# Fitting a minibinder to an Hpt domain

How can a small protein cover oily side chains while accommodating the charges around them? That is the problem posed by this site on an Hpt domain-containing protein from Hymenobacter, where leucine, methionine and phenylalanine lie among acidic and basic residues.

Target sequence: MNPQFFIRPSSMHIGQLITATMGPPAPVHYDFSGLGKLAHDAGFVREIQHMFIDRVPGQLVQLETAIEAGDWTSIAHQAHSLKATFGNLCIEPGLGLLKEMEVIAYQHRDKLELRAILLGVAEAAEAVLGIFRQELGRAA

Starting binder, 65 residues: MSRKRRRARRKIIEVIFNGEVFEEDFEELLETLSEEDREELYRLQENDPSAFMRRFVDFIEERYE

Co-folded model of the target and the binder:
């Protein structure tokens, strides 16, 4: 055991990061302008928020699993889906990281880069998840 | 809200999260569009995915109101 360096390591499992109670959320931007007229339909916006909460944490766990396994096809598929989600909800940061992840997966380049990128994506996703959960609790 | 509108909205949600539009899911909508509107959607899909999504959603909402 290395007690003098026993800090929460950067290799923390994504499942723990997503579900853990953390300090103040990271700064993040999102908006619903990409939804056209539906951006102003409160019921539809709530459905979007519910879907994000229901799907995104599992997608991040699946992405982590694919990265650790070197499953480039699965990495590309999950990054593509999350890229669509972040793009359609105008989430920043994170969209650029997902685009980069997709490129790295097609090039079979480097797991270490993918891990670092995943943590950035997960941090942005966690911030949005926190906001959506709070908003849905208040609307209920 | 009609059953068709509710079903279309659920499909829109899947497109938002998957990033894929399957023409068979929206065949009825596409048949109702003018040639000009279909050309606009195809052009946007190729050149501006964000604008595509906004316009696509607006067409669906206009048709199923």
């Amino acid at each position: 055991m290395n007690p003098q360096f026993f800090i929460r390591p950067s290799s923390m499992h994504i499942g723990q990061l997503i579900t853990a109670t953390m300090g103040p959320p990271a700064p993040v931007h999102y908006d619903f302008s990409g939804l056209g007229k539906l951006a102003h339909d409160a019921g539809f916006v709530r459905e979007i928020q519910h879907m994000f909460i229901d799907r995104v944490p599992g997608q991040l766990v699946q992405l982590e699993t694919a990265i650790e396994a070197g499953d480039w096809t699965s990495i590309a598929h999950q990054a593509h889906s999350l890229k669509a989600t972040f793009g359609n909800l105008c989430i920043e940061p994170g969209l650029g990281l997902l685009k980069e992840m997709e490129v790295i997966a097609y090039q079979h380049r480097d797991k270490l880069e993918l891990r670092a990128i995943l943590l950035g994506v997960a941090e942005a996703a966690e911030a949005v998840l926190g906001i959506f959960r709070q908003e849905l609790g208040r609307a209920a | 809200m009609s059953r068709k509108r509710r079903r279309a909205r659920r499909k829109i949600i899947e497109v938002i999260f998957n990033g894929e539009v399957f023409e068979e899911d929206f065949e009825e909508l596409l048949e109702t569009l003018s040639e000009e509107d279909r050309e606009e959607l195809y052009r946007l899909q190729e050149n501006d995915p964000s604008a595509f999504m906004r316009r696509f959603v607006d067409f669906i909402e206009e048709r199923y109101e």

All structures here are modeled, and every verdict on binding is a prediction drawn from them, not a measurement. Each variant is built from the best design so far and compared with it.

## 1. V15S and V57N

Binder V15, in helix 1, grazes target N88, while V57, in helix 4, rests against target L35 and L38. How do V15S and V57N look for binding?

Poor; predicted binding deteriorates. S15 still grazes N88, but N57 finds no stable partner. A polar amide probably suits the two leucines badly, although serine may share the blame.

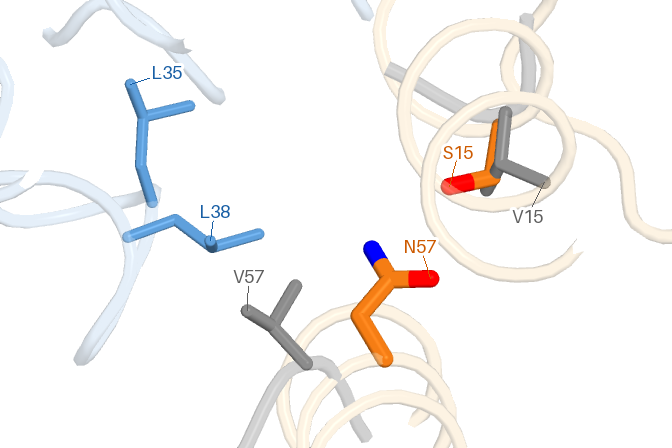
V57N and V15S with target L35 and L38, showing old side chains in gray, new ones in orange and target residues in blue. The close-ups each come from a single predicted structure, whose polar contacts are dashed; the text counts only contacts that most of the models share.

## 2. E14K and F17A

In helix 1, E14 forms a salt bridge with target R55, and F17 nestles among target I48, M51, F52 and T85. Do E14K and F17A improve complementarity?

No, modeled binding worsens. K14 loses the bridge, and A17 packs against only M51 and R55, keeping a backbone hydrogen bond to T85. Both charge reversal and lost ring surface plausibly contribute.

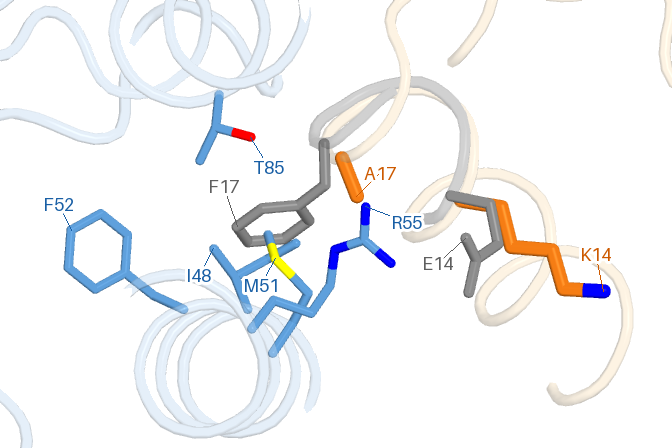
F17A and E14K with target I48, M51, F52, R55 and T85.

## 3. I13V, F17Y, E61N and E62D

Beside F17, binder I13 contacts target F44, E47, I48 and M51. In helix 4, E61 meets target L38 and E62 pairs with target K37. Any binding penalty from I13V, F17Y, E61N and E62D?

Yes, a large predicted penalty. The binder cannot be placed reliably, so its contacts are unknown. Burying tyrosine's hydroxyl among nonpolar groups is one possible cost.

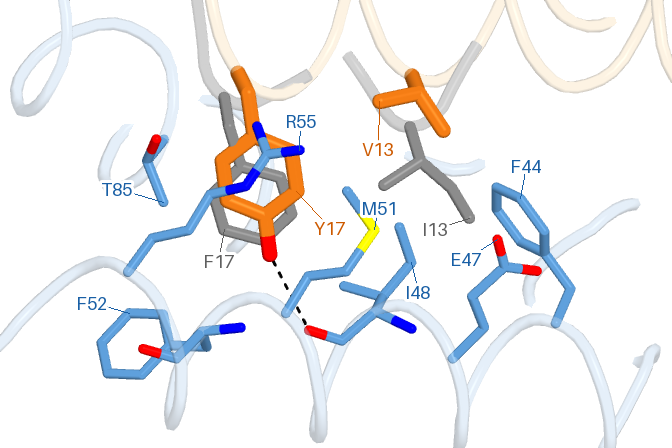
F17Y and I13V with target residues including F44, I48, M51 and F52.

## 4. I13Y, F17A, G19F and E20L

Binder I13 and F17 cover the hydrophobic patch, while loop residues G19 and E20 skim target H80. How do I13Y, F17A, G19F and E20L look?

Very poor; computed binding falls sharply, and no dependable arrangement emerges. Hydrophobic bulk added nearby apparently cannot replace the original fit, but the four effects are inseparable.

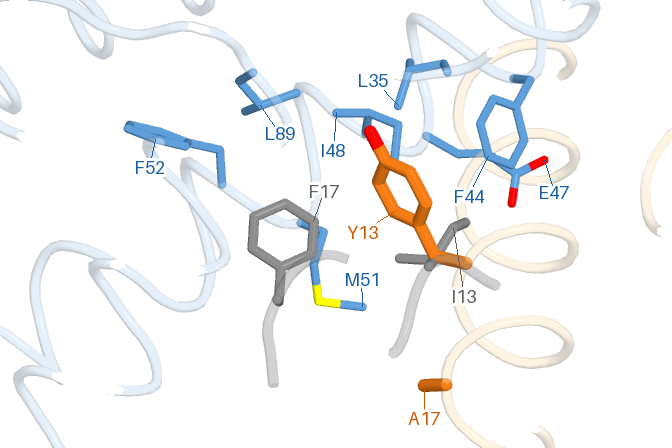
F17A and I13Y, overlaid on the earlier pose, near target F44, I48, M51 and F52.

## 5. I12W, I16L, F17L and E61I

Binder I12 brushes target L38 and F44, and I16 lies against target L35 and F44. F17 occupies the patch, and E61 meets target L38. Do I12W, I16L, F17L and E61I improve the fit?

No, expected binding is much worse, with no trustworthy placement. All four replacements are hydrophobic, suggesting that shape matters as well as oiliness.

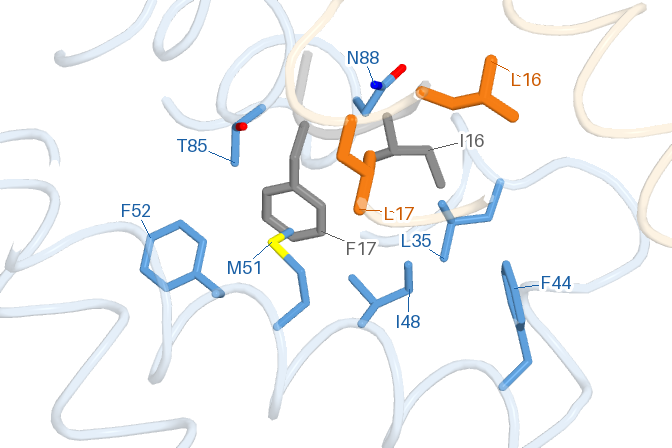
F17L and I16L with target residues including L35, F44, F52 and T85.

## 6. N18T and P49R

N18, ending helix 1, hydrogen-bonds to target R55, while P49, in helix 4, has no lasting contact. Any penalty from N18T and P49R?

None; predicted binding improves, and both are carried forward. T18 touches the target only lightly, and R49 has no stable partner. Binder F17 gains packing against target R55, and binder R54 against target S33. Threonine may free R55 to meet the ring, but neither mutation is tested alone.

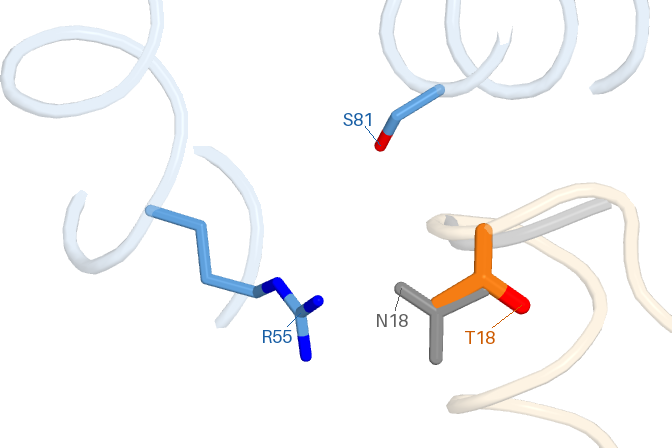
N18T with target R55 and S81.

## 7. T18M

Binder T18 lightly touches target R55, H80, S81 and A84. How does T18M look for binding?

Very poor; modeled binding deteriorates greatly. M18 grazes the same residues, while binder I16 loses target I48 and binder M53 gains target N88. These small shifts do not explain so large a loss.

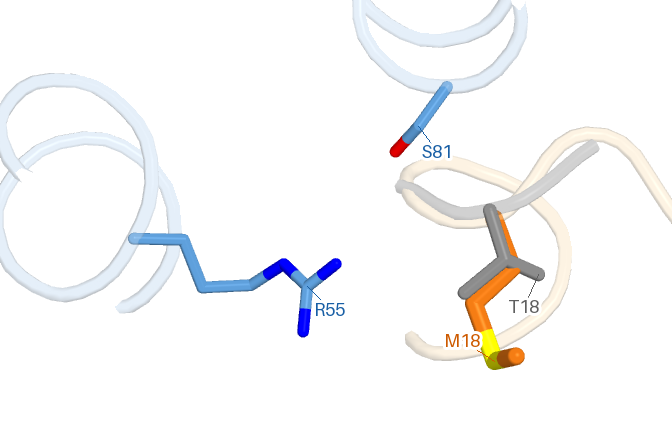
T18M with target R55 and S81.

## 8. Y64V

Y64, in the binder's terminal loop, makes no persistent target contact. Does Y64V improve the interface?

Yes, predicted binding improves, and V64 joins the best design so far. Valine has no persistent contact either, so the contacts leave the gain unexplained.

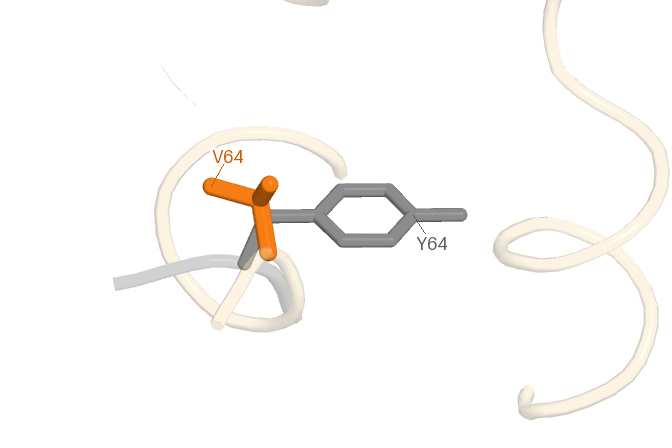
Y64V, with no target residue close enough to draw.

## 9. R9S, I13L, R54L and E62M

In helix 1, R9 pairs with target D41 and leans on target F44, beside I13 on the patch. In helix 4, R54 lies over target G34 and G36, and E62 pairs with target K37. Any penalty from R9S, I13L, R54L and E62M?

Yes, a heavy one in the model. L13 keeps isoleucine's partners, but both salt bridges vanish and binder V57 leaves target L35 and L38. A new bridge from binder R5 to target D41 apparently cannot compensate.

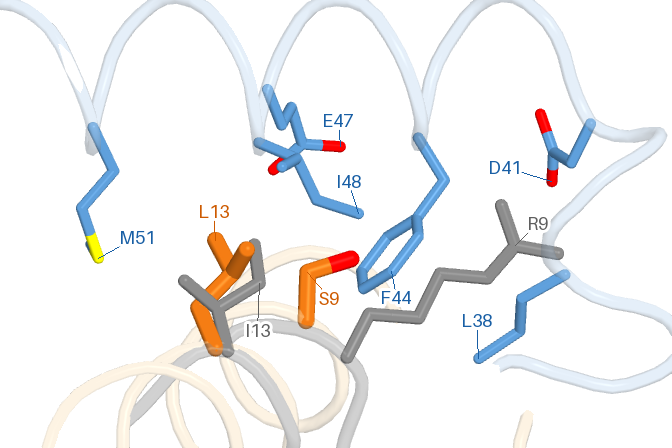
I13L and R9S with target residues including D41, F44, E47 and M51.

## 10. M53T and V57I

In helix 4, M53 grazes target G34 and N88, and V57 contacts target L35 and L38. How do M53T and V57I look?

Poor; computed binding weakens. T53 hydrogen-bonds to N88 and I57 retains both leucines, but binder I13 loses target I48. The added bond may be worth less than the disturbed packing.

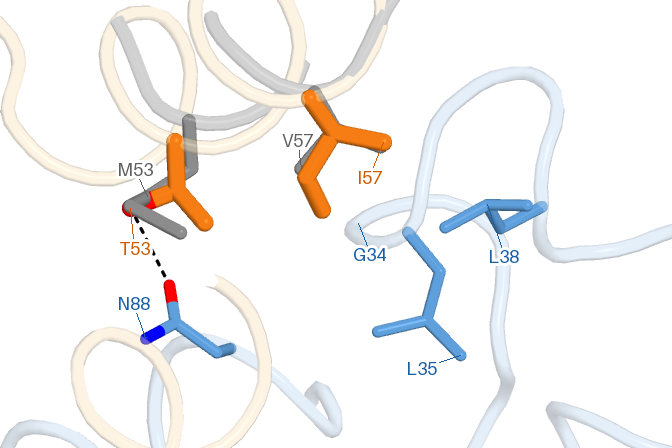
V57I and M53T with target G34, L35, L38 and N88.

## 11. R9A, I13F, F17L and E20Q

Binder R9 pairs with target D41, I13 and F17 cover the patch, and E20 now hydrogen-bonds to target H80. Do R9A, I13F, F17L and E20Q improve complementarity?

No, predicted binding worsens severely, and the binding geometry is uncertain. Moving the aromatic ring one helical turn while removing a charge pair may spoil the fit.

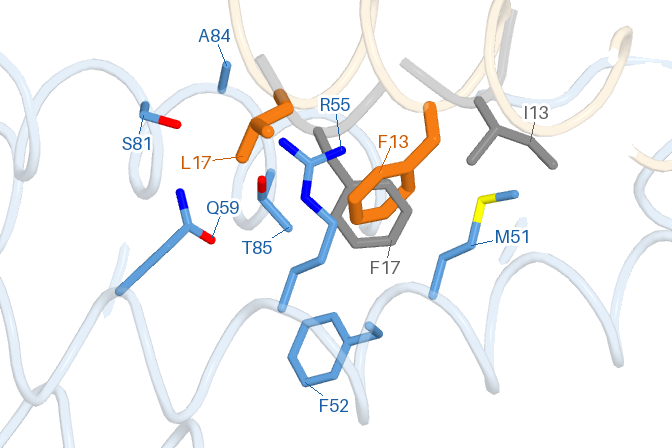
F17L and I13F with target residues including M51, F52, R55 and T85.

## 12. R54Y

Binder R54 lies across target G34 and G36. Any penalty from R54Y alone?

Yes, a large one is predicted. Y54 only skims G34, binder V57 loses target L35 and L38, and binder I13 loses target I48. In this setting, the rigid ring seems to unsettle packing on both helices.

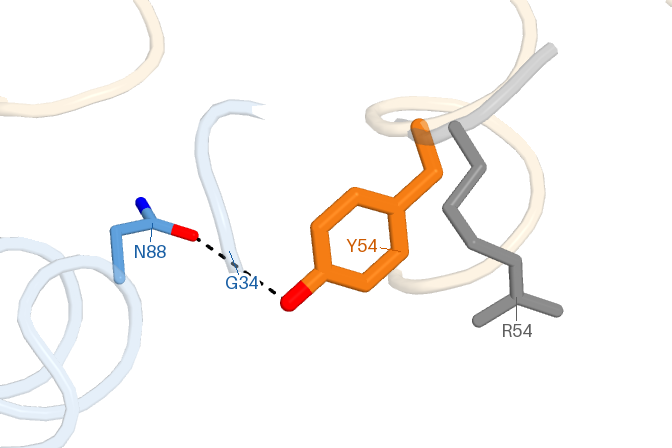
R54Y with target G34 and N88, the old binder overlaid on the new pose.

## 13. I12Y and V57K

Binder I12 brushes target L38 and F44, while V57 sits against target L35 and L38. How do I12Y and V57K look?

Poor; expected binding declines. Y12 packs against L38 and F44 and hydrogen-bonds to the L35 backbone, but K57 trades the leucines for a hydrogen bond to target N88. Binder E14 also loses its salt bridge. These losses probably outweigh the gains.

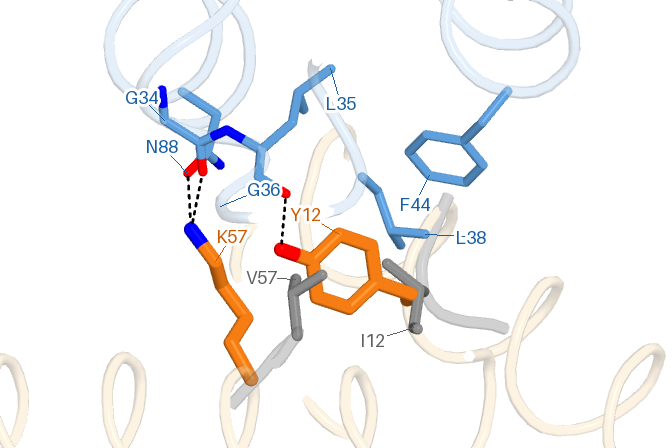
I12Y and V57K with target residues including L35, L38, F44 and N88.

## 14. E14L and M53W

Binder E14 pairs with target R55, and M53 just reaches target G34 and N88. Do E14L and M53W improve complementarity?

No, modeled binding is far worse. Neither new side chain holds a contact, and binder V57 again leaves the target leucines. The missing charge pair and loosened helix 4 are both plausible causes.

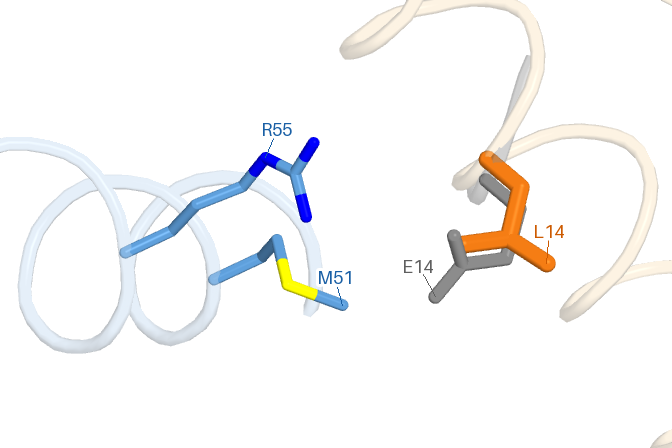
E14L with target M51 and R55.

## 15. E35D, S50D, R54Y and E61I

E35, in helix 3, and S50, in helix 4, lack stable target contacts. Binder R54 covers target G34 and G36, and E61 meets target L38. Any penalty from E35D, S50D, R54Y and E61I?

None; it is a predicted bonus, and all four are kept. The binder shifts: D50 forms a salt bridge with target K83, Y54 settles on target G87 and N88, and I61 meets target L35. Binder D35 stays unengaged. Binder R5 and R9 gain bridges to target D41 and E47 respectively, while binder E14 loses its own.

R54Y is harmful alone, so its companions probably support a placement that gives the ring somewhere to rest.

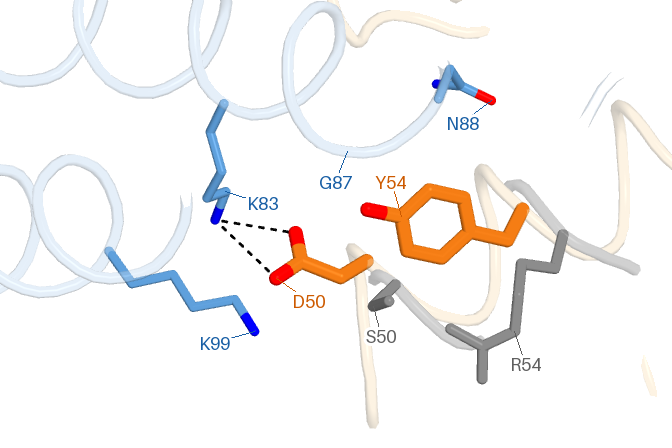
R54Y and S50D with target K83, G87, N88 and K99, the old binder overlaid on the new pose.

## 16. D50N

Binder D50 pairs with target K83. How does D50N look for binding?

Very poor; computed binding drops steeply. N50 has no stable partner, and binder I16 exchanges its bonds to target T85 for its earlier packing against target L35 and F44. Asparagine is about aspartate's size but neutral, so the charge likely anchors the shifted placement.

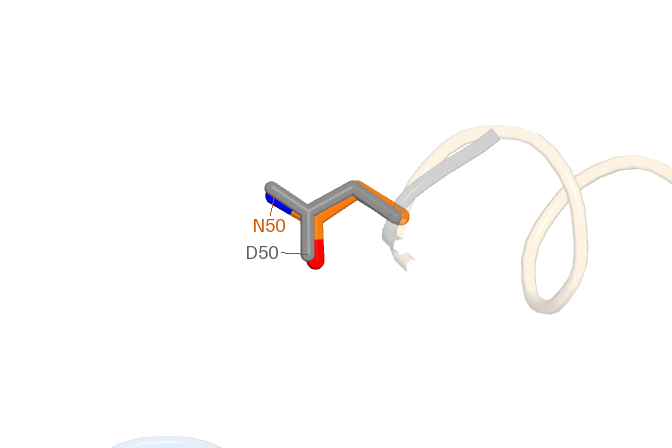
D50N, with the old binder overlaid on the new pose and no target residue close enough to draw.

## 17. R5M and I61L

R5, in helix 1, pairs with target D41, and binder I61 contacts target L35. Do R5M and I61L improve complementarity?

No, predicted binding worsens greatly. M5 loses the bridge, L61 meets target L38 instead, and binder I16 loses its backbone bonds to target T85. Lost charge, altered branching or both may be responsible.

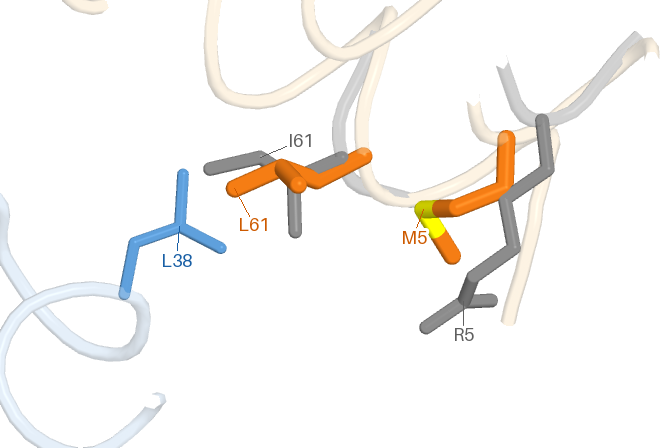
I61L and R5M with target L38, the old binder overlaid on the new pose.

## What the target wants

The best design overall is variant 15, carrying N18T, E35D, P49R, S50D, R54Y, E61I and Y64V. Its interface is confidently modeled, and its predicted binding is far better than the starting binder's.

Final sequence: MSRKRRRARRKIIEVIFTGEVFEEDFEELLETLSDEDREELYRLQENDRDAFMYRFVDFIIERVE

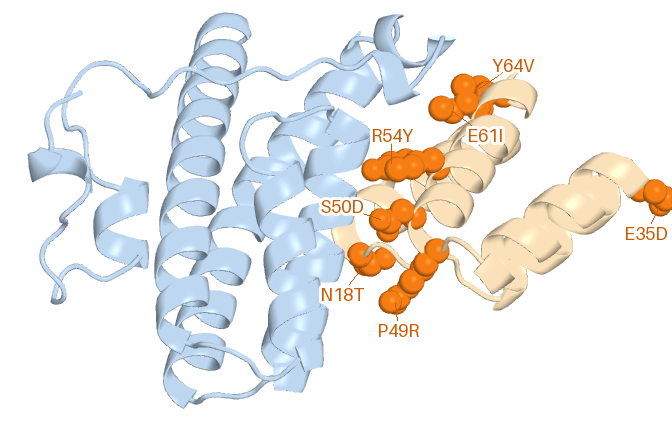
The final complex, with the target pale blue, the binder pale orange and side chains that differ from the start as orange spheres.

The predictions favor binder I13 and F17, a branched side chain and a plain aromatic ring, over target F44, I48, M51 and F52. Every variant altering either fares worse, though always alongside other mutations. Around this core they favor complementary charges: binder R5 and R9 facing target D41 and E47, and, with the most direct support, binder D50 facing target K83.

Helix 4 appears to need a nonpolar contact with target L35, supplied first by V57 and later by I61. In the final placement, binder R49, M53, Y54 and V64 also reach target H80, A84, N88 and L38 respectively.

The predictions disfavor methionine at binder position 18, neutralizing D50, and introducing Y54 alone. They also suggest avoiding extra bulk or hydrogen bonds that come at the expense of existing hydrophobic packing.